# Tuning a helical minibinder against a DUF892 family protein

A histidine stands out on one helix of this target, with a phenylalanine a turn before it and an arginine and a leucine a turn after. The target is a DUF892 family protein from Flavobacterium sp., possibly just one domain of it, and the binder is a 94-residue miniprotein.

Target sequence: MITTKNNQPNQNKTDNSFQKHIESKNCNAFLDELIDIYNSEKNLNVTLPEMIKNAHDTETEKALTTHLKFTQEHIKRLEDFFVSINQPVN

Starting binder: EEKKILKKRIDDLIRMVKKLNFLVRDDDEDDELKEIIHQLLEIVKAFLEGFLKILQKKDPETIEEVKKSIKRRIKFFDKMLDDIIKKIDKKKSD

Structure prediction before any mutation:
């Protein structure tokens, strides 16, 4: 169960028709899933370098390095998407 | 063996994404909604293609953590694709 607190951030409203379209069409479930994936990718971006450093053999090192490469590409893809729809991410 | 099954699942999902992209282009609905769905499908496709590249590495089956991570993310994509399909089907109901 996701815990929701009474959080009232002071945010300036941004007039963005694409973002208003997403909110008015009830697309928040898709965005919540993408944000969860984004946070998971950001965590892997932090942890994968340590796993690569500690790899015990060359095959593991290569597989993890490939994983890191695509993790970084996925992060960029998601960040570009979030910018295009004016979606803040932490 | 498990790697082969996972790769086949990913290939099936990529084919589903391509089919959904085609169906969305044929829709006479709101251009803004079509663009949102198109962008979501392109993100899913990009992730799935990356997973295939990761799994194509010549590795022994000793990288179980990598396979488990990919399986978890595929479950998220399955749910997203189901939600997209339901939105497309609702528009066709009238």
């Amino acid at each position: 169960m996701i815990t929701t607190k009474n959080n009232q951030p002071n945010q300036n409203k941004t007039d963005n028709s694409f973002q208003k379209h997403i909110e008015s069409k009830n697309c928040n479930a898709f965005l919540d899933e993408l944000i969860d994936i984004y946070n998971s990718e950001k965590n892997l971006n932090v942890t994968l370098p340590e796993m690569i450093k500690n790899a015990h053999d060359t095959e593991t090192e290569k597989a993890l390095t490939t994983h890191l490469k695509f993790t970084q590409e996925h992060i960029k893809r998601l960040e570009d998407f979030f910018v295009s729809i004016n979606q803040p991410v932490n | 063996e498990e790697k082969k099954i996972l790769k086949k699942r990913i290939d099936d999902l990529i084919r589903m994404v391509k089919k959904l992209n085609f169906l969305v282009r044929d829709d006479d609905e709101d251009d803004e909604l079509k663009e949102i769905i198109h962008q979501l499908l392109e993100i899913v496709k990009a992730f799935l293609e990356g997973f295939l590249k990761i799994l194509q590495k010549k590795d022994p089956e000793t990288i179980e953590e990598v396979k488990k991570s990919i399986k978890r993310r595929i479950k998220f994509f399955d749910k997203m694709l189901d939600d997209i399909i339901k939105k497309i089907d609702k528009k066709k109901s009238d």

Nothing here was measured: the structures and binding outcomes are all computed predictions. A script chose the substitutions, and each design was built on the running best and compared with it. The starting binder could not be placed on the target with confidence.

## 1. Phe76→Ser

Phe76→Ser, in the binder's third helix, was predicted to diminish binding. Neither version had a reliable docked position, so contacts could not explain the loss of ground. The starting sequence remained the running best.

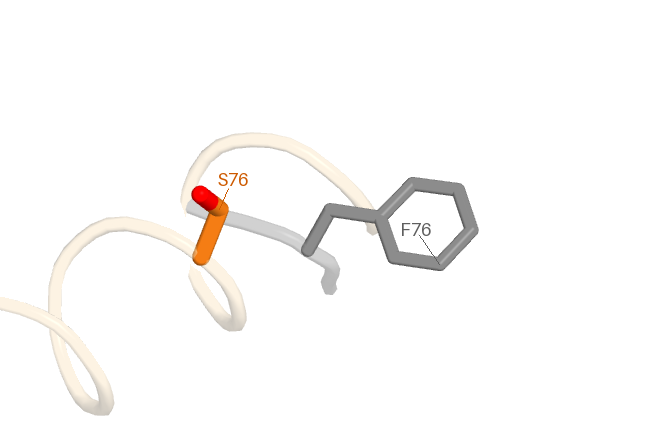
Phe76→Ser, with the old binder laid onto the new pose, the old side chain gray and the new one orange; target residues, blue in these close-ups, are too distant to appear here. These views use one predicted model apiece and draw its polar contacts as dashes; the text counts only contacts that most of the models share.

## 2. Lys53→Glu

Swapping the charge in the second helix with Lys53→Glu was predicted to boost binding. The complex now took on a defined arrangement, with the glutamate lying against the target's Phe70. That contact alone hardly accounted for the gain, though a negative charge may have suited the surroundings better than a positive one. This design became the running best.

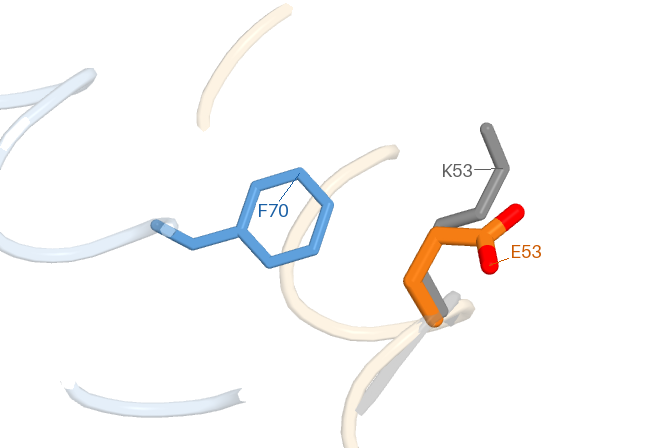
Lys53→Glu beside the target's Phe70.

## 3. Ala46→Gly

Predicted binding diminished with Ala46→Gly, in the second helix. The alanine had rested against the target's Arg77 and hydrogen-bonded through its backbone to the target's His74. With glycine, the docking became uncertain. Removing the methyl group probably cost both packing and helix stability, and alanine was kept.

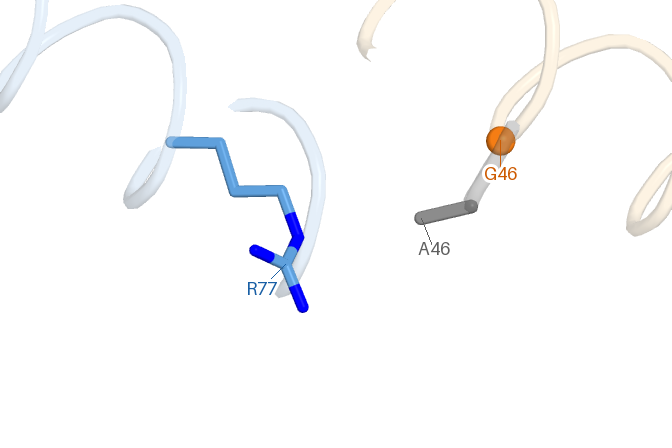
Ala46→Gly near the target's Arg77.

## 4. Arg72→Val

Arg72→Val, in the third helix, left predicted binding about the same. The arginine had only grazed the target's Ser40, and valine found no consistent partner. Binder Leu40 also lost touch with the target's Leu34, at no evident cost. The substitution was not kept.

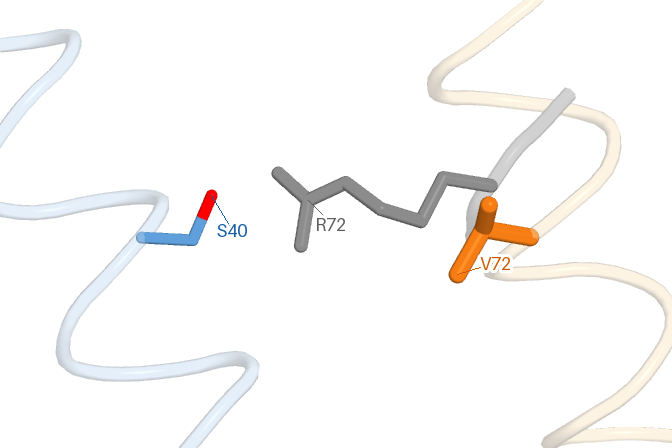
Arg72→Val near the target's Ser40.

## 5. Ala46→Val/Phe47→Met

Together, the second-helix substitutions Ala46→Val/Phe47→Met were predicted to diminish binding. Phe47 had nestled among the target's Ile37, Glu41, His74 and Leu78, right beside the backbone hydrogen bond from Ala46. No dependable pose survived. Valine might have crowded a close approach, or methionine might have filled the ring's place poorly; this design could not separate the two and was dropped.

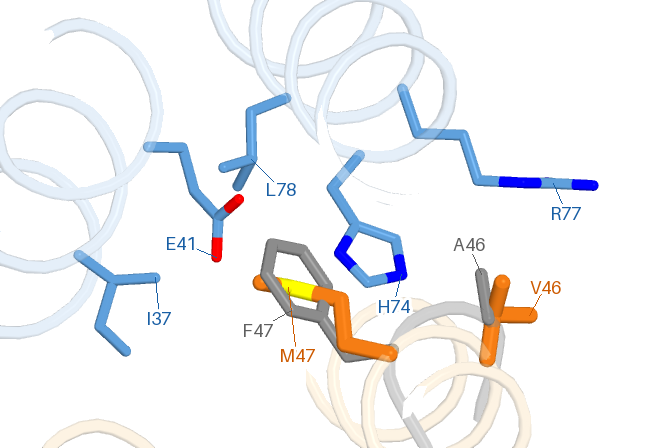
Ala46→Val/Phe47→Met with the target's Ile37, Glu41, His74, Arg77 and Leu78.

## 6. Phe47→Ile/Lys87→Arg

Phe47→Ile/Lys87→Arg was predicted to diminish binding sharply, and the binder could no longer be placed reliably. Lys87, in the third helix, had merely brushed the target's Ile22, and arginine preserved its charge. Losing the well-packed ring at 47 was therefore the likelier cause, although neither change was isolated. Both were discarded.

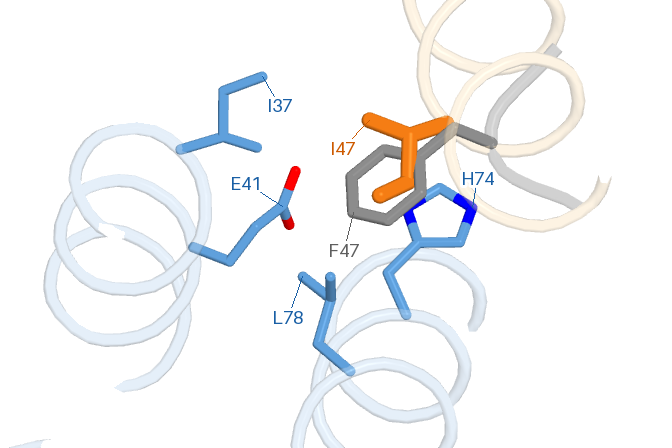
Phe47→Ile with the target's Ile37, Glu41, His74 and Leu78.

## 7. Phe47→Thr

On its own, Phe47→Thr was predicted to diminish binding. The docked arrangement was again lost. Threonine is short, branched and partly polar, so it presumably could not span the space between the target's Ile37 and Leu78 as the ring had. Phenylalanine stayed.

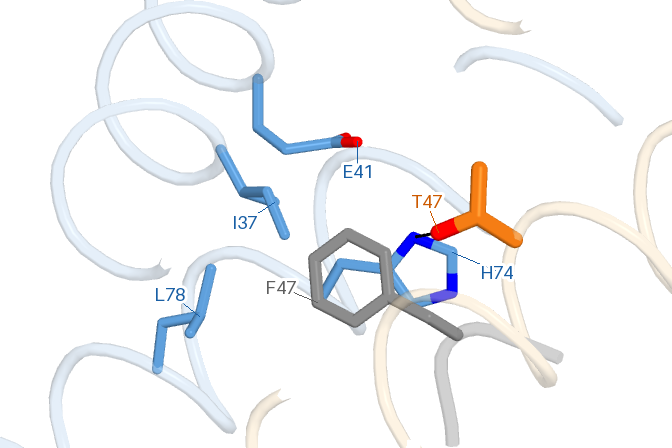
Phe47→Thr among the target's Ile37, Glu41, His74 and Leu78.

## 8. Glu53→Met

The prediction for Glu53→Met was diminished binding. Glutamate had lain against the target's Phe70, and methionine would seem a natural partner for an aromatic ring, yet it gave no trustworthy pose. Since lysine had not given one either, the carboxylate itself seemed to matter, for reasons the contacts did not reveal. Glu53 was retained.

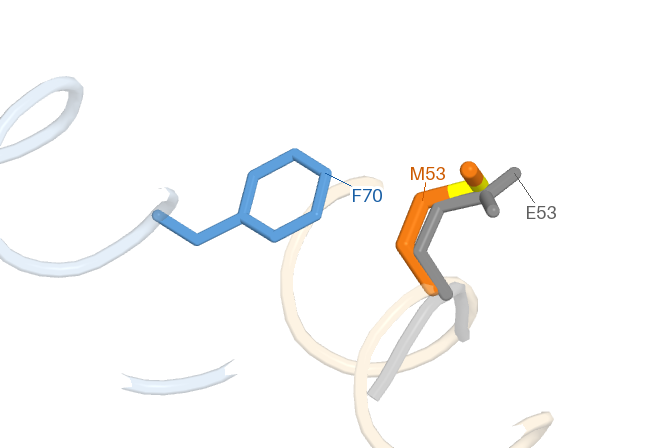
Glu53→Met beside the target's Phe70, with the variant laid onto the earlier design's pose.

## 9. Phe47→Tyr

Phe47→Tyr was predicted to diminish binding by a wide margin. Adding a single hydroxyl to the ring left the binder without a settled position. The space by the target's Ile37 and Leu78 may have been too tight for it, or unable to repay the cost of burying a polar group. The running best was unchanged.

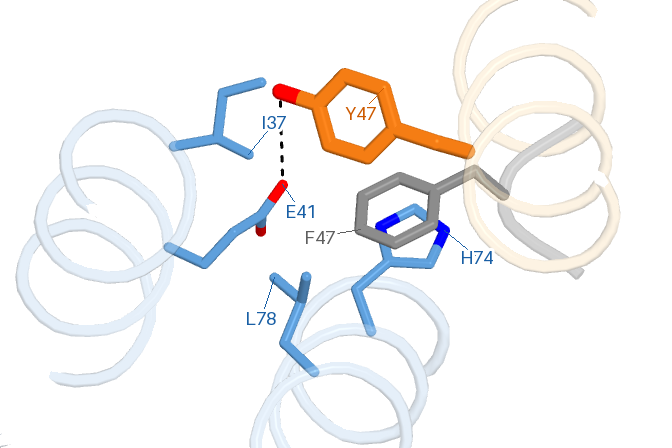
Phe47→Tyr among the target's Ile37, Glu41, His74 and Leu78.

## 10. Asp83→Ile

In the third helix, Asp83→Ile was predicted to boost binding. Both side chains touched the target's Phe30, but isoleucine offered that ring a hydrocarbon surface in place of a charge, a plausible source of the gain.

The surrounding packing shifted too. Binder Phe76 picked up the target's Phe30 and Leu34, binder Leu40 moved from the target's Leu34 to Phe18, and binder Phe77 let go of the target's Ile37. This became the running best.

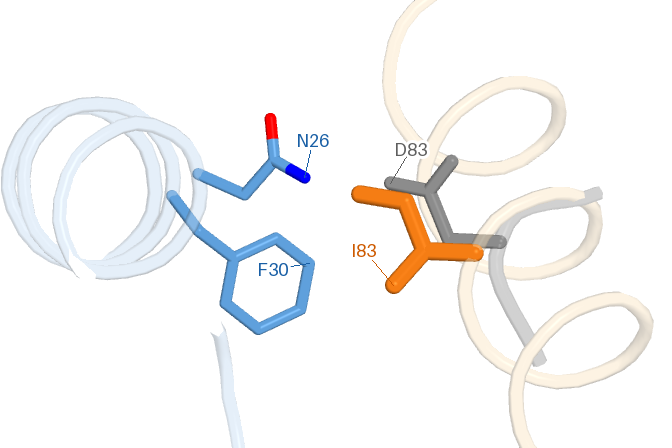
Asp83→Ile with the target's Asn26 and Phe30, the old binder laid onto the new pose.

## 11. Phe47→Met

Made alone, Phe47→Met was predicted to diminish binding greatly. The ring's packing against the target's Ile37, Glu41, His74 and Leu78 gave way to an unresolved complex. Methionine is sizeable and nonpolar, so the result suggested a need for a flat, rigid shape as well as hydrophobicity. It was not carried forward.

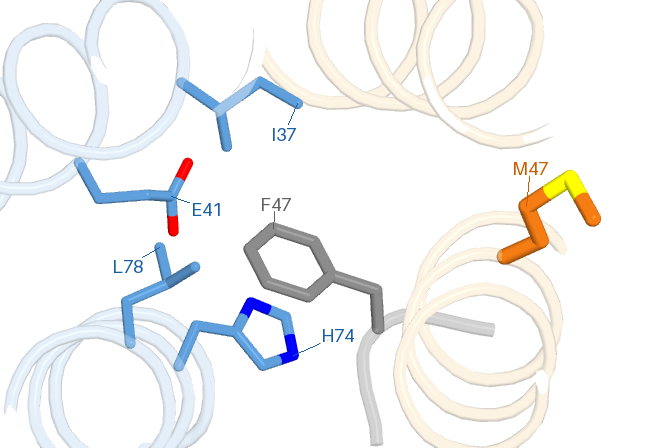
Phe47→Met with the target's Ile37, Glu41, His74 and Leu78, the variant laid onto the earlier design's pose.

## 12. Val66→Gln/Met80→Leu

A boost in binding was predicted for Val66→Gln/Met80→Leu, both in the third helix. Val66 had skimmed the target's His67, while glutamine made no lasting contact. Leucine at 80 lay against the target's Phe30, as methionine had.

Elsewhere, binder Glu32, Lys79 and Lys87 gained packing against the target's Ser17, Phe30 and His21, respectively. Binder Ala46 lost the target's Arg77, and binder Lys57 lost Thr66. The binder may have seated itself better, but neither substitution could be credited alone. Both entered the running best.

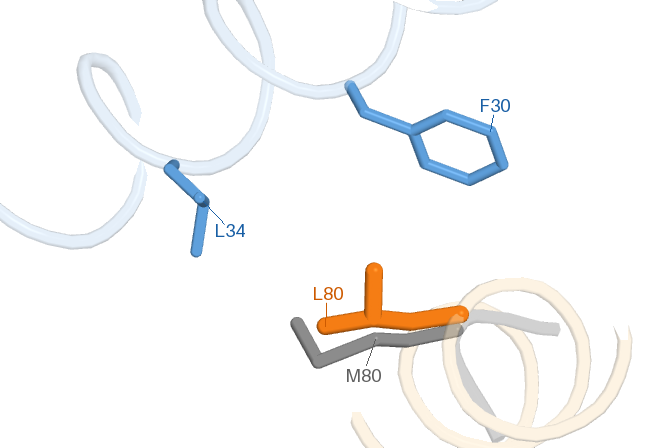
Met80→Leu near the target's Phe30 and Leu34.

## 13. Asp30→Glu/Leu33→Val

Asp30→Glu/Leu33→Val made little difference to predicted binding. Either acid at binder loop position 30 just reached the target's His21, and valine at 33, in the second helix, packed on that histidine as leucine had. Binder Ile36 and Phe77 gained the target's Ile22 and Ile37, respectively, while binder Lys87 lost its packing on His21. The pair was not adopted.

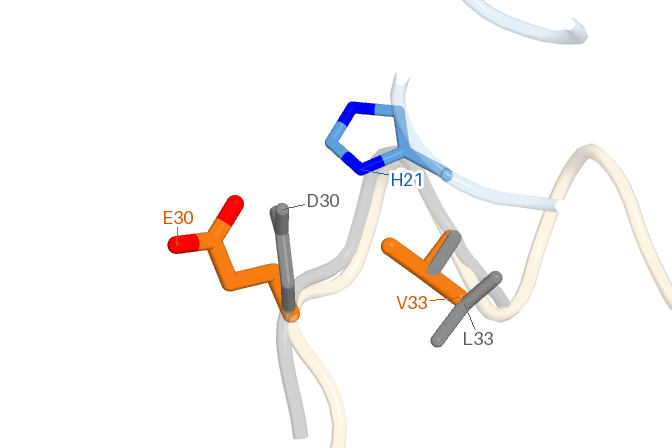
Asp30→Glu/Leu33→Val around the target's His21.

## 14. Glu61→Val/Lys87→Leu

Glu61→Val/Lys87→Leu was predicted to boost binding. Glu61, in the loop between the second and third helices, had lacked a steady partner, whereas valine reached the target's Met51. Leu87 kept the lysine's packing on the target's His21 but gave up its hydrogen bond to that residue's backbone.

Binder Glu53 and Lys57 both gained the target's Thr66, binder Ile36 traded the target's Ser17 for Ile85, and binder Gln39 lost a hydrogen bond to the target's Ser84. Added nonpolar contact apparently outweighed the lost hydrogen bonds, though the share of each substitution was unknown. This became the running best.

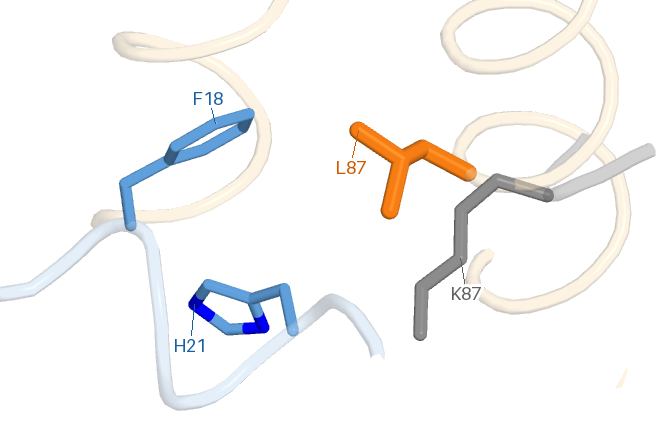
Lys87→Leu near the target's Phe18 and His21.

## 15. Glu32→Asp

Predicted binding held roughly steady with Glu32→Asp, in the second helix. The shorter acid kept the hydrogen bond to the target's Ser17 but lost the packing there and the salt bridge to the target's Lys20. Other changes may have balanced out: binder Arg72 formed a salt bridge with the target's Glu33 and binder Ile36 and Leu87 added packing, while binder Pro60 and Val61 lost theirs. Glutamate stayed.

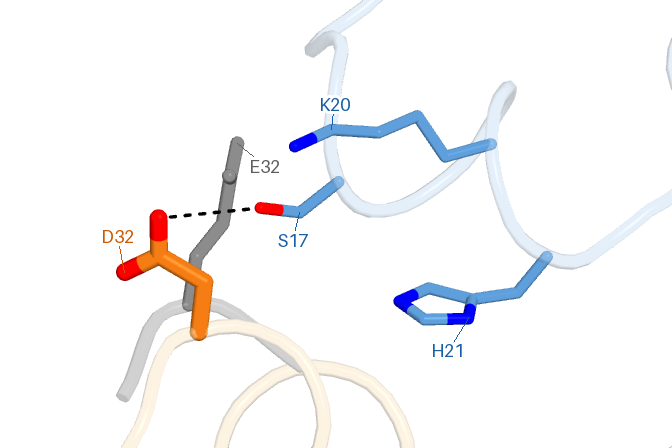
Glu32→Asp with the target's Ser17, Lys20 and His21.

## 16. Phe47→Met/Phe76→Glu

Binding was predicted to diminish steeply with Phe47→Met/Phe76→Glu, and no credible pose remained. Phe76 had covered the target's Phe30, Glu33, Leu34 and Ile37, a mostly nonpolar patch whose one acid would tend to repel a glutamate. However, Phe47→Met had already caused a large drop alone, so the effect of Glu76 could not be judged. Both were rejected.

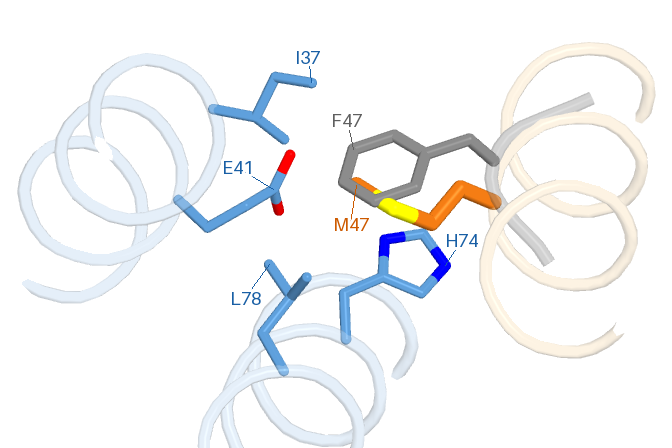
Phe47→Met with the target's Ile37, Glu41, His74 and Leu78.

## 17. Lys79→Arg

Lys79→Arg, in the third helix, had no clear effect on predicted binding. Both long, positive side chains lay against the target's Phe30, probably through their hydrocarbon stems. Binder Leu80, whose contact with that ring came and went between models, touched it again here. Lysine was kept.

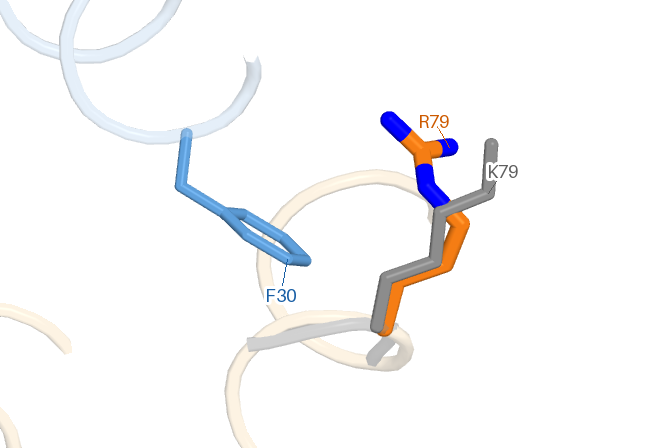
Lys79→Arg beside the target's Phe30.

## 18. Phe76→Tyr

For Phe76→Tyr, binding was predicted to diminish markedly. Tyrosine kept the packing on the target's Phe30, Glu33, Leu34 and Ile37 and added a hydrogen bond to the backbone of Phe30. Binder Gln39 and Asp59 also gained hydrogen bonds, and binder Leu40 reached the target's Phe30. Meanwhile, binder Glu53 lost the target's Thr66, and binder Pro60 lost Thr60 and Leu64.

The contacts did not readily explain so large a drop. Accommodating a hydroxyl in this nonpolar patch may have been costly, or may have tilted the binder. Phe76 was retained.

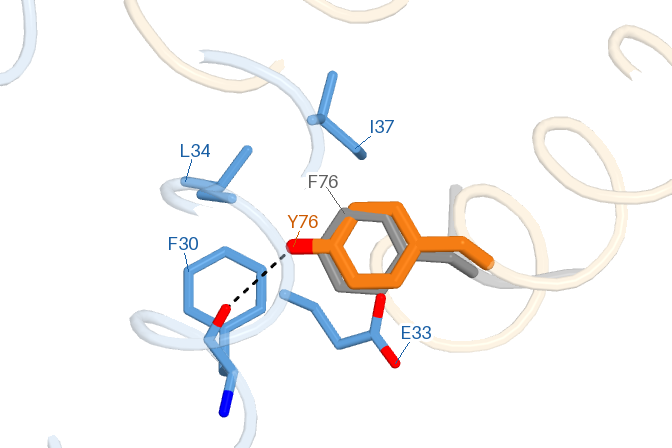
Phe76→Tyr with the target's Phe30, Glu33, Leu34 and Ile37.

## 19. Lys7→Ile

Lys7→Ile, in the first helix, left predicted binding essentially unchanged. Neither side chain consistently touched the target, so the added hydrophobicity had no partner there. Binder Glu53 slipped off the target's Thr66 without apparent penalty. The substitution was not kept.

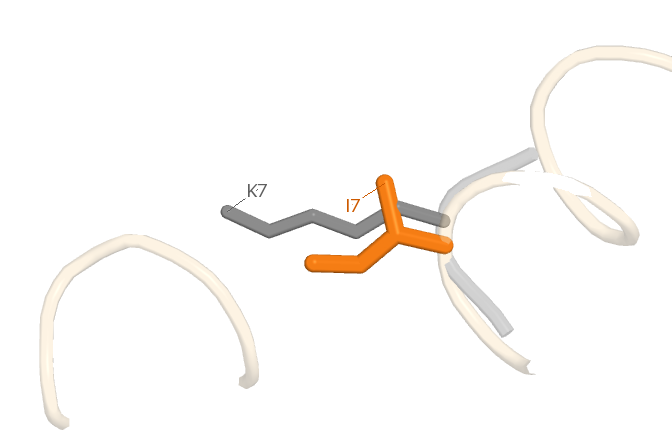
Lys7→Ile, with no target residue near enough to be drawn.

## What this target wants from a binder

The best overall was design 14, carrying Lys53→Glu/Glu61→Val/Val66→Gln/Met80→Leu/Asp83→Ile/Lys87→Leu. It was predicted to bind far better than the start, with a confidently modelled interface.

Final binder: EEKKILKKRIDDLIRMVKKLNFLVRDDDEDDELKEIIHQLLEIVKAFLEGFLEILQKKDPVTIEEQKKSIKRRIKFFDKLLDIIIKLIDKKKSD

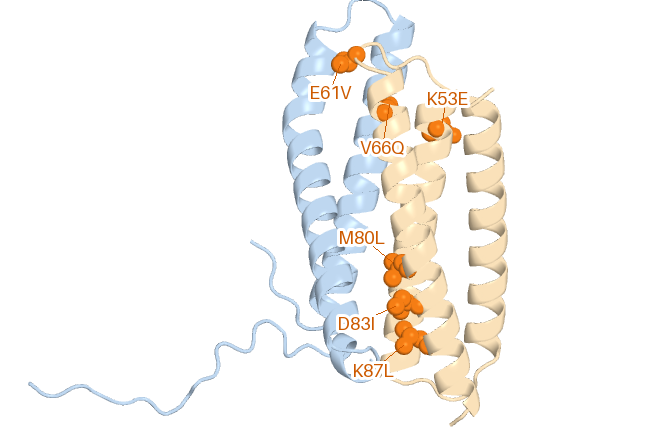
The final complex, with the target pale blue, the binder pale orange and the side chains that differ from the start as orange spheres.

The predictions favored two phenylalanine anchors on the binder: Phe47 among the target's Ile37, Glu41, His74 and Leu78, and Phe76 across the target's Phe30, Glu33, Leu34 and Ile37. They also favored alanine at binder position 46, whose backbone bonded to the target's His74, and glutamate at 53, beside the target's Thr66 and Phe70.

Around these, the models preferred nonpolar side chains. Isoleucine at binder position 83, against the target's Ile22 and Phe30, had the clearest support; Val61, Leu80 and Leu87 arrived only in paired substitutions. Binder Ile36, Leu40 and Ile43 together covered the target's Phe18, Leu78, Phe81 and Ile85, and binder Glu42 formed a salt bridge with the target's Arg77, but these positions were never varied. Conservative swaps at binder positions 30, 32, 33 and 79 were tolerated, as were larger changes at 7 and 72.

The predictions argued against glycine at 46, lysine or methionine at 53, and aspartate at 83. Above all, they disfavored replacing either anchor ring, even with tyrosine, and even when the replacement offered an extra hydrogen bond.